User: The target is a bacterial PadR family transcriptional regulator: MHANDNQFTQLRKGLLEFAILSTLAGARQYVADIMNRLTDTPFETSEGTLYPLLSRLKREELVTYDWVESDVGPPRKYYRLTQIGEARLAQMDEYWHYLYTNIEQLGGNDAKDSTR
The starting binder is a nanobody, numbered sequentially along its chain: QVQLVESGGRLVQTGGSLRLSCAASGDTASIYLVGWFRQAPGKEREFVAAIGALGDRTYYADSVAGRFTISRDNAKNTVALQMNSLKPEDTAIYYCAAADLRGSSPEFDYWGQGTQVTVSS

Predicted structure:
């Protein structure tokens, strides 16, 4: 059924890429680290969703990874943003900030001087 | 329609500094982000830096962080890129670009013609 199939569901789906790229801002992350950072947020997801999405982001050249050797198991992927990914994140971040700021001003605190 | 015109590109020695400028004109009210990209011969265009229209957020590629500073001139619809500690690897055509609220989110919507920066060893 469509109990949660609403405009907010579509909005969150559109923002999941932004959220994942945000976890990589200024830092490299293992998949487990990405999942841990998304836990307890609206973007919490499963490995079944995250792995295909990371594959797509890699094919789109937004992210890349290095193999890192492990003493206790097979090498693990350590993800980071590419140059294209950094540009995409800047766009998404400022788009959200700009829209939020403008909507907040319309929301009617004394519209003039709520600078904080 | 938005027009972007870059200026300031020239030849400079390694270790030198250079300031690029981007003047925006036209229907700029819905521009939310202005940035700089660069393209060296035989390479893909790459992101350098960007500044939000609100002026309170800046973004830098890892390759230029700490060496380049992007800023906005509050008196003139212009954005500047201060480039310090230049390296031969910074040699490229530098493009100003702007993202429009009504445009495609994966791409910047308006692009300048570019200005050549050459860093000699």
């Amino acid at each position: 059924m469509h109990a949660n199939d609403n405009q907010f569901t579509q909005l969150r789906k559109g923002l999941l890429e932004f959220a994942i790229l945000s976890t990589l801002a200024g830092a490299r992350q293992y998949v487990a680290d990405i999942m841990n950072r998304l836990t307890d947020t609206p973007f919490e997801t499963s490995e079944g969703t995250l792995y295909p999405l990371l594959s797509r982001l890699k094919r789109e050249e937004l992210v890349t990874y290095d193999w890192v050797e492990s003493d206790v198991g097979p090498p693990r992927k350590y993800y980071r943003l590419t140059q294209i990914g950094e540009a995409r994140l800047a766009q998404m971040d400022e788009y959200w900030h700009y829209l939020y700021t403008n909507i907040e001003q319309l929301g009617g605190n004394d519209a003039k001087d709520s600078t904080r | 329609q938005v027009q972007l015109v870059e200026s300031g590109g020239r030849l400079v020695q390694t270790g030198g500094s250079l300031r690029l400028s981007c003047a925006a004109s036209g229907d700029t009210a819905s521009i939310y982000l202005v940035g700089w990209f660069r393209q060296a011969p035989g390479k893909e265009r790459e992101f350098v830096a960007a500044i939000g229209a609100l002026g309170d957020r800046t973004y830098y590629a890892d390759s230029v962080a700490g060496r380049f500073t992007i800023s906005r001139d509050n008196a003139k619809n212009t954005v500047a890129l201060q480039m310090n500690s230049l390296k031969p690897e910074d040699t490229a055509i530098y493009y100003c670009a702007a993202a429009d609220l009504r445009g495609s989110s994966p791409e910047f919507d308006y692009w300048g013609q570019g200005t050549q920066v050459t860093v000699s060893s």
How does it sit?

Model: Every structure and binding outcome here is computed, not measured. The nanobody lies along a helical stretch of the target. Its CDR1 residues Tyr32 and Leu33 rest on target Glu94 and its neighbours, CDR2 reaches from target Ala90 to Thr101, and CDR3 touches target Arg88, Gln91, Tyr95, Tyr98 and Leu99. Framework Phe37, Glu46 and Phe47 cover the target's Gln83 to Ala87 end.

User: Could L33Y boost binding?

Model: No, binding is predicted to fall sharply. Leu33 packs against target Gln91 and Glu94, whereas the tyrosine variant has no reliable placement. The ring may be too bulky for that space.

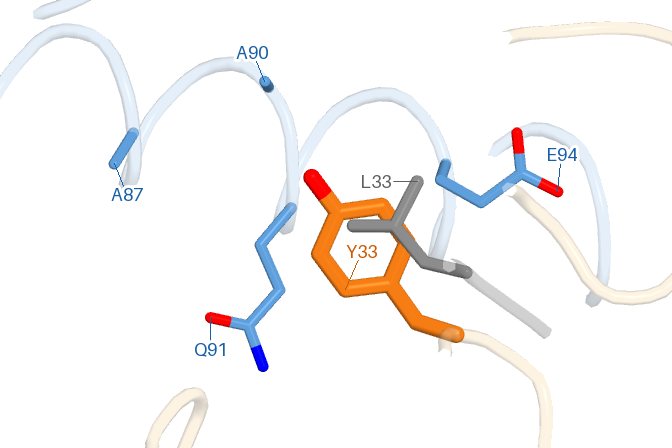
L33Y beside target Ala90, Gln91 and Glu94, with the old side chain gray, the new one orange and target residues blue. Only one of the repeated predictions is pictured each time, with dashes for its possible hydrogen bonds; the discussion ignores those that don't recur across predictions.

User: Does L33Q+Y59T strengthen the hold?

Model: No, the modelled hold gets much weaker, with no dependable pose. Position 33 turns polar, and threonine replaces CDR2's Tyr59, which packs on target Ala90 and hydrogen-bonds to Asp93 and Glu94. Either replacement could be responsible.

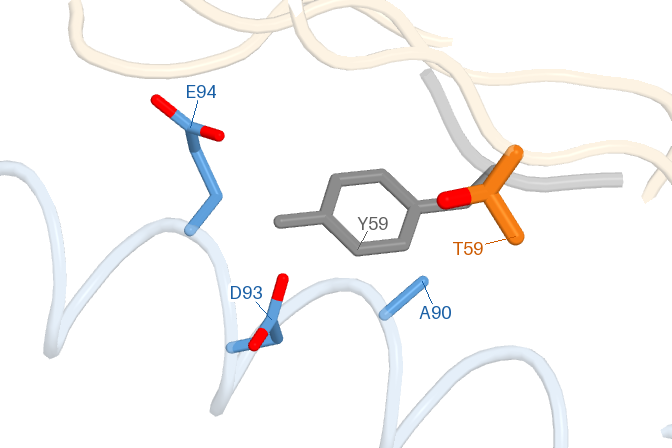
Y59T with target Ala90, Asp93 and Glu94.

User: Tell me what G52L+F108L does to affinity.

Model: It lowers predicted affinity greatly and leaves the docking uncertain. CDR2's Gly52 only grazes target Glu94, so leucine might crowd it. Meanwhile CDR3 loses the Phe108 ring that lies against target Gln91.

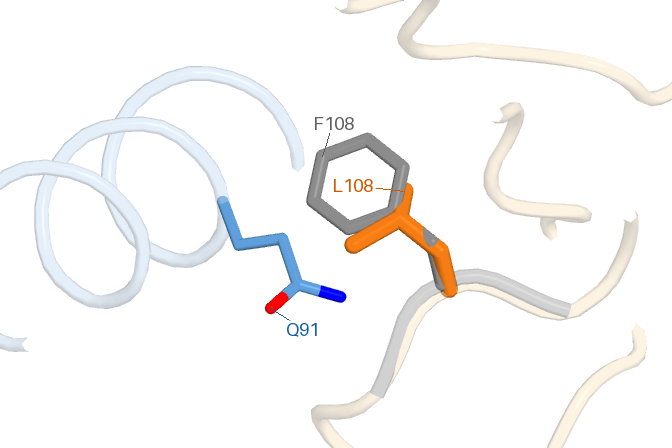
F108L near target Gln91, overlaid on the earlier design's pose.

User: What does R57F+F108L do to affinity?

Model: Expected affinity drops steeply, and no convincing complex forms. CDR2's Arg57 makes a salt bridge with target Asp93 and leans on His97. Phenylalanine cannot supply that charge, though losing Phe108 may also matter.

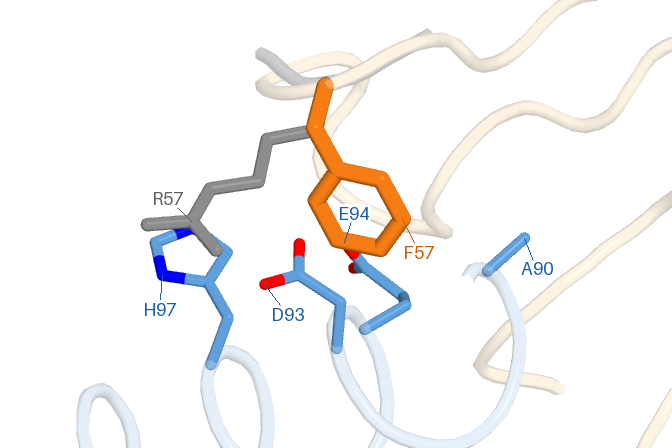
R57F near target Asp93, Glu94 and His97, overlaid on the earlier design's pose.

User: True or false: compared with the incumbent, the best design so far, Y59K+P106G changes binding very little.

Model: False; predicted binding deteriorates badly, with no settled pose. Lysine might suit the target's acidic Asp93 and Glu94, but it lacks Tyr59's flat packing surface. Glycine removes Pro106's contact with target Arg88 and may loosen CDR3.

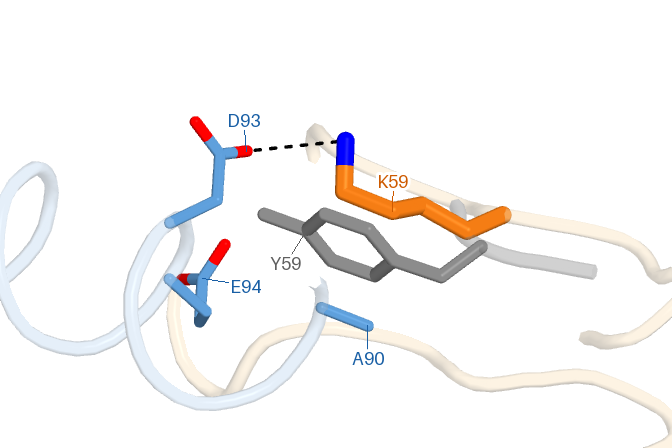
Y59K with target Ala90, Asp93 and Glu94.

User: Which direction does binding move with Y59F?

Model: Far downward in the prediction, and the placement becomes unreliable. Only the hydroxyl is removed, which suggests that Tyr59's hydrogen bonds to target Asp93 and Glu94 supply something a bare phenyl ring cannot.

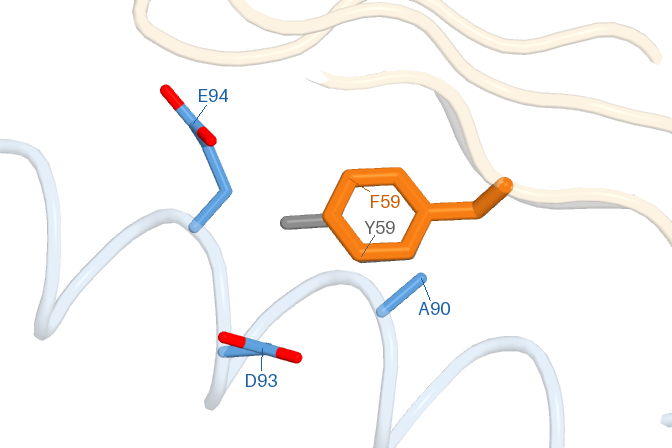
Y59F with target Ala90, Asp93 and Glu94.

User: Could L33I+L101A boost binding?

Model: Yes, it is predicted to, and this variant becomes the incumbent. Ile33 keeps target Gln91 and Glu94 and adds Ala90, perhaps because its branched shape fits better. In CDR3, Ala101 keeps target Tyr98 but gives up Tyr95 and Leu99, while CDR2 sheds some packing on target His97 and Tyr98. Those contacts appear dispensable, but neither replacement can be credited alone.

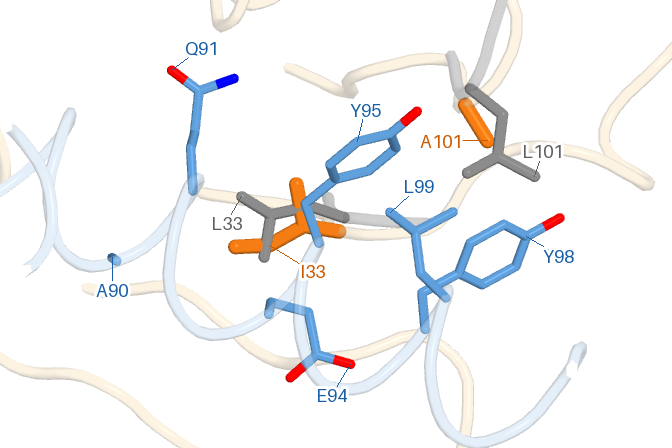
L33I+L101A with target Ala90, Gln91, Glu94, Tyr95, Tyr98 and Leu99.

User: Does R57E strengthen the hold?

Model: No, computed binding gets far weaker, with no trustworthy pose. Arg57's salt bridge partner is target Asp93, and Glu94 is next door, so a glutamate here probably turns attraction into repulsion.

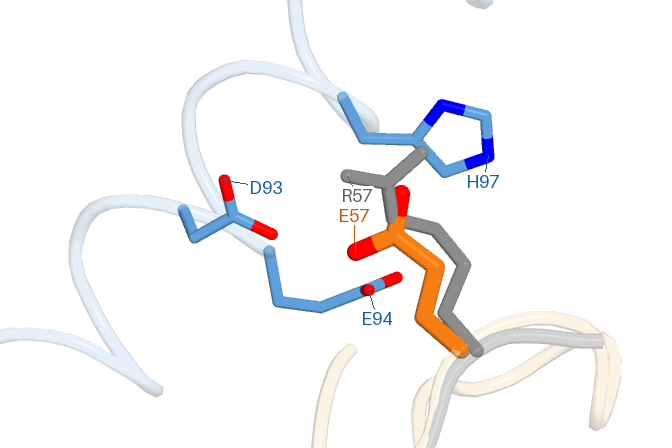
R57E near target Asp93, Glu94 and His97, overlaid on the earlier design's pose.

User: Tell me what Y59W+E107Y does to affinity.

Model: It lowers predicted affinity. Trp59 still covers target Ala90, Asp93 and Glu94, but without tyrosine's hydrogen bonds. In CDR3, Tyr107 only brushes target Gln91, where Glu107 made a backbone hydrogen bond. New contacts, from Tyr32 to target Gln91 and from the CDR2 backbone to target Glu94, apparently fail to compensate.

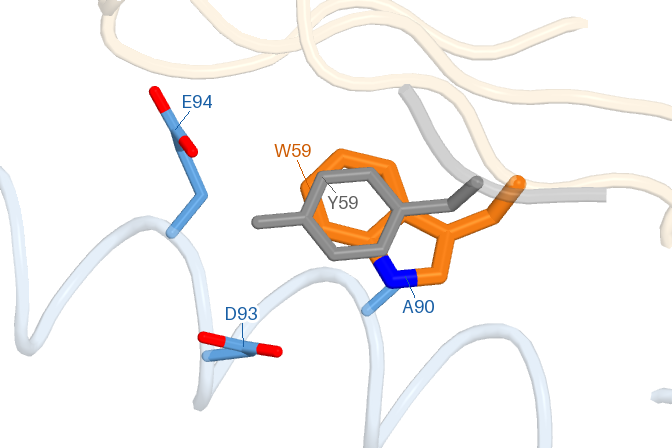
Y59W with target Ala90, Asp93 and Glu94.

User: What does R57S+Y59L do to affinity?

Model: Modelled affinity falls a long way, and the binder finds no clear seat. Serine lacks Arg57's charge and leucine lacks Tyr59's ring and hydroxyl, so both side-chain links to target Asp93 disappear.

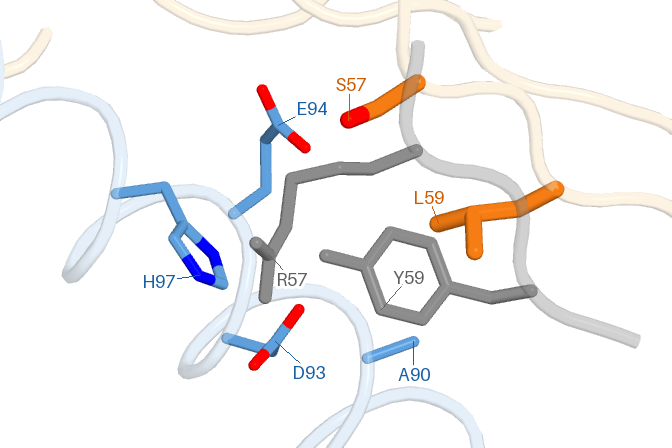
R57S+Y59L with target Ala90, Asp93, Glu94 and His97.

User: True or false: compared with the incumbent, P106W changes binding very little.

Model: False; predicted binding improves, and this is the new incumbent. Pro106 touches only target Arg88, whereas tryptophan also reaches Gln91, Met92 and Tyr95. Its broad ring plausibly covers a partly hydrophobic patch that proline leaves open.

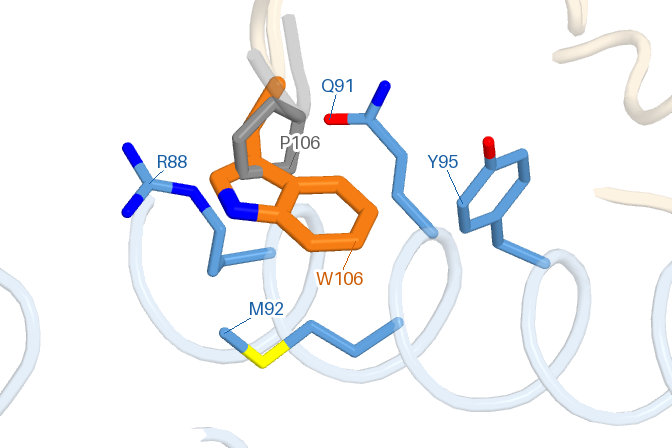
P106W with target Arg88, Gln91, Met92 and Tyr95.

User: Which direction does binding move with W106L+F108W?

Model: Downward, as computed. Leu106 retains target Arg88, Gln91 and Met92 but loses Tyr95. Trp108 rests on target Gln91 as phenylalanine does. Although positions 106 and 107 gain backbone hydrogen bonds to that glutamine, the reduced coverage at 106 may outweigh them.

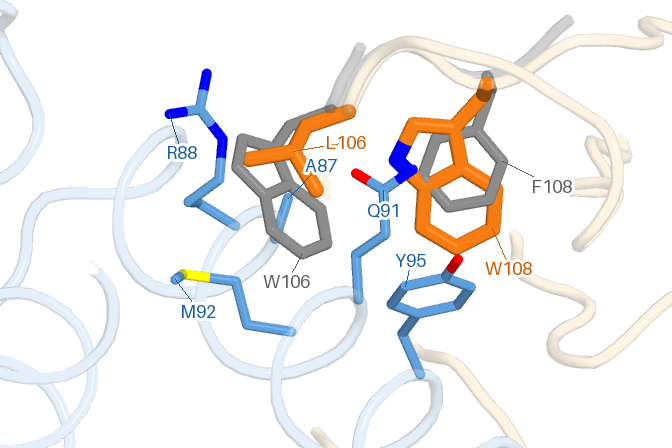
W106L+F108W with target Arg88, Gln91, Met92 and Tyr95.

User: Could I33N+A99N boost binding?

Model: No, a large loss is predicted, with no credible docking. Asparagine replaces Ile33's nonpolar packing on target Ala90, Gln91 and Glu94. It also enlarges CDR3's Ala99, which just skims target Gln91. Burying either amide without a partner could be costly.

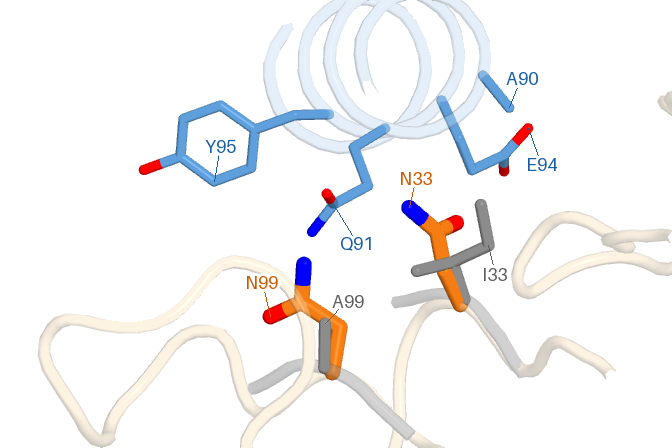
I33N+A99N near target Ala90, Gln91, Glu94 and Tyr95, overlaid on the earlier design's pose.

User: Does Y32F+W106L strengthen the hold?

Model: No, the expected hold gets weaker. Phe32 preserves the packing on target Gln91, Glu94, Tyr95 and Tyr98 but drops Tyr32's hydrogen bond to Gln91. Leu106 packs only on target Arg88 and Met92, losing Gln91 and Tyr95. New CDR3 backbone hydrogen bonds seem insufficient to offset this.

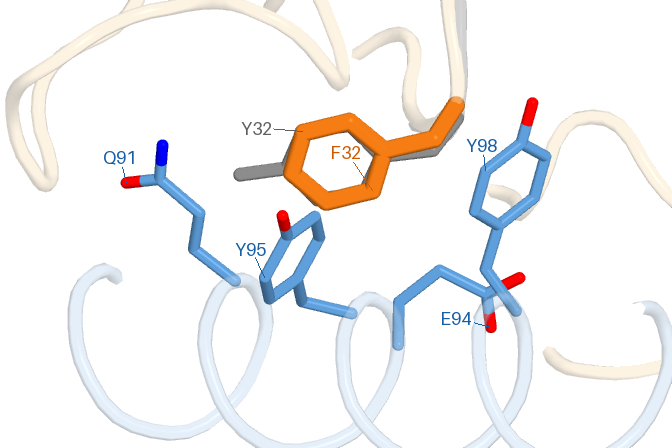
Y32F with target Gln91, Glu94, Tyr95 and Tyr98.

User: Tell me what Y32R does to affinity.

Model: It lowers modelled affinity. Arg32 keeps the hydrogen bond to target Gln91 and the contacts with Tyr95 and Tyr98, but stops packing on Gln91 and Glu94. It forms no salt bridge with that glutamate, so the ring's shape seems more useful here than a positive charge.

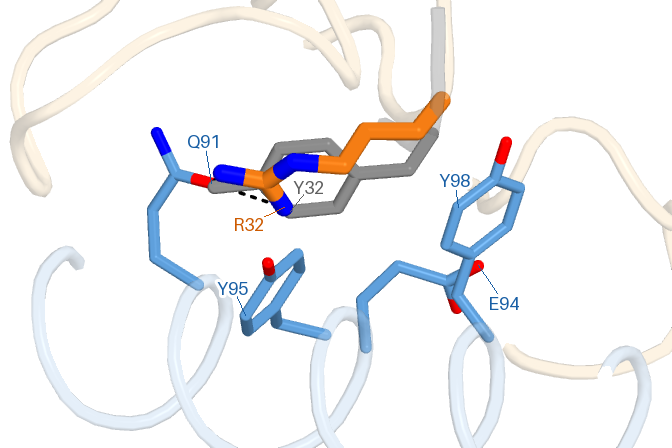
Y32R with target Gln91, Glu94, Tyr95 and Tyr98.

User: What does G52S+F108W do to affinity?

Model: It raises predicted affinity, and the variant takes over as incumbent. Ser52 packs on target Glu94, which glycine hardly reaches. Trp108 keeps the packing on target Gln91 and adds a hydrogen bond, something an indole can donate and a phenyl ring cannot. The gain comes despite Arg57 losing its salt bridge to target Asp93, and cannot be assigned to either replacement alone.

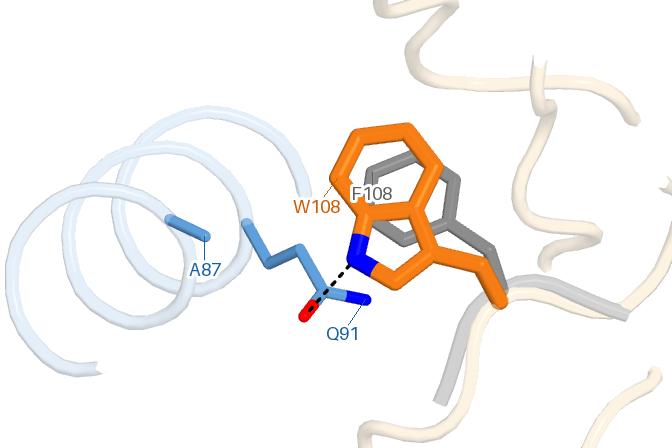
F108W with target Ala87 and Gln91.

User: True or false: compared with the incumbent, A53W+W106L changes binding very little.

Model: False; computed binding deteriorates. CDR2 position 53 makes no stable target contact as alanine or tryptophan. Leu106 again loses target Tyr95, while Glu107 gains a backbone hydrogen bond to target Gln91. Every variant with W106L falls behind, which implicates it, although it is never tried alone.

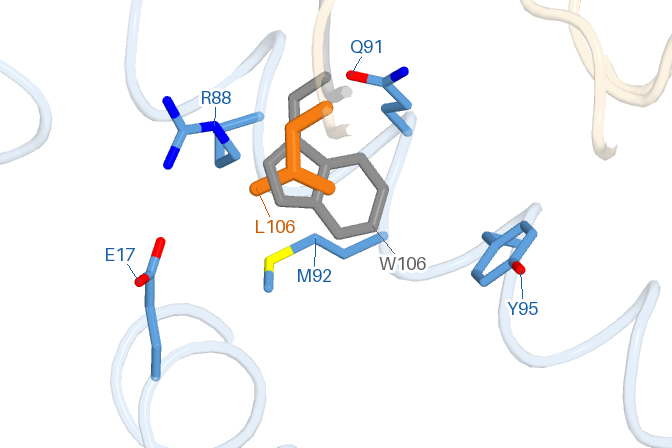
W106L with target Arg88, Gln91, Met92 and Tyr95.

User: Which design is best overall?

Model: The one carrying L33I+G52S+L101A+P106W+F108W, which has a confidently modelled interface and is predicted to bind far better than the start.
Its sequence is: QVQLVESGGRLVQTGGSLRLSCAASGDTASIYIVGWFRQAPGKEREFVAAISALGDRTYYADSVAGRFTISRDNAKNTVALQMNSLKPEDTAIYYCAAADARGSSWEWDYWGQGTQVTVSS

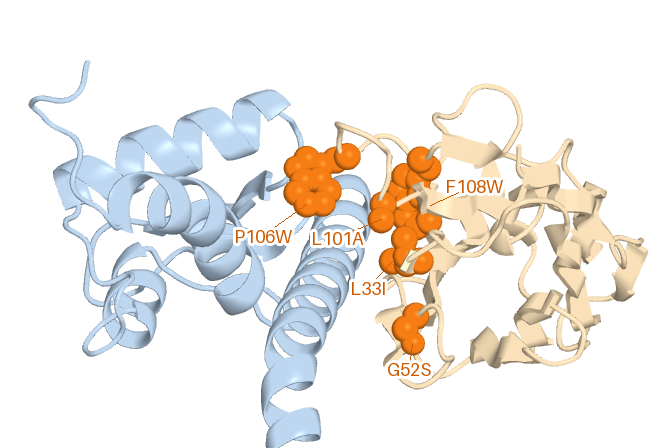
The final complex, with the target pale blue, the binder pale orange and side chains that differ from the start as orange spheres.

User: What does this target want from a binder?

Model: The predictions favor close packing along the target helix from Ala87 to Tyr98, with polar partners for Gln91, Asp93 and Glu94.

At the acidic pair, they favor the binder's Tyr59, which both packs and hydrogen-bonds; every variant replacing it does worse. They also favor a positive Arg57, whose salt bridge is with target Glu94 in the final design.

Around target Gln91, they favor aromatic side chains on the binder: Tyr32 reaching to target Tyr98, Trp106 spanning target Arg88, Met92 and Tyr95, and Trp108 offering a hydrogen bond. Binder position 33 suits a medium aliphatic residue such as isoleucine, while small residues serve at 52 and 101. The preferences for Ile33, Ser52, Ala101 and Trp108 rest on paired replacements.

The predictions argue against tyrosine at binder position 33, arginine at 32, a negative charge at 57 and removing the hydroxyl at 59. Less certainly, they disfavor polar amides at 33, leucine at 52 or 108, and shrinking Trp106.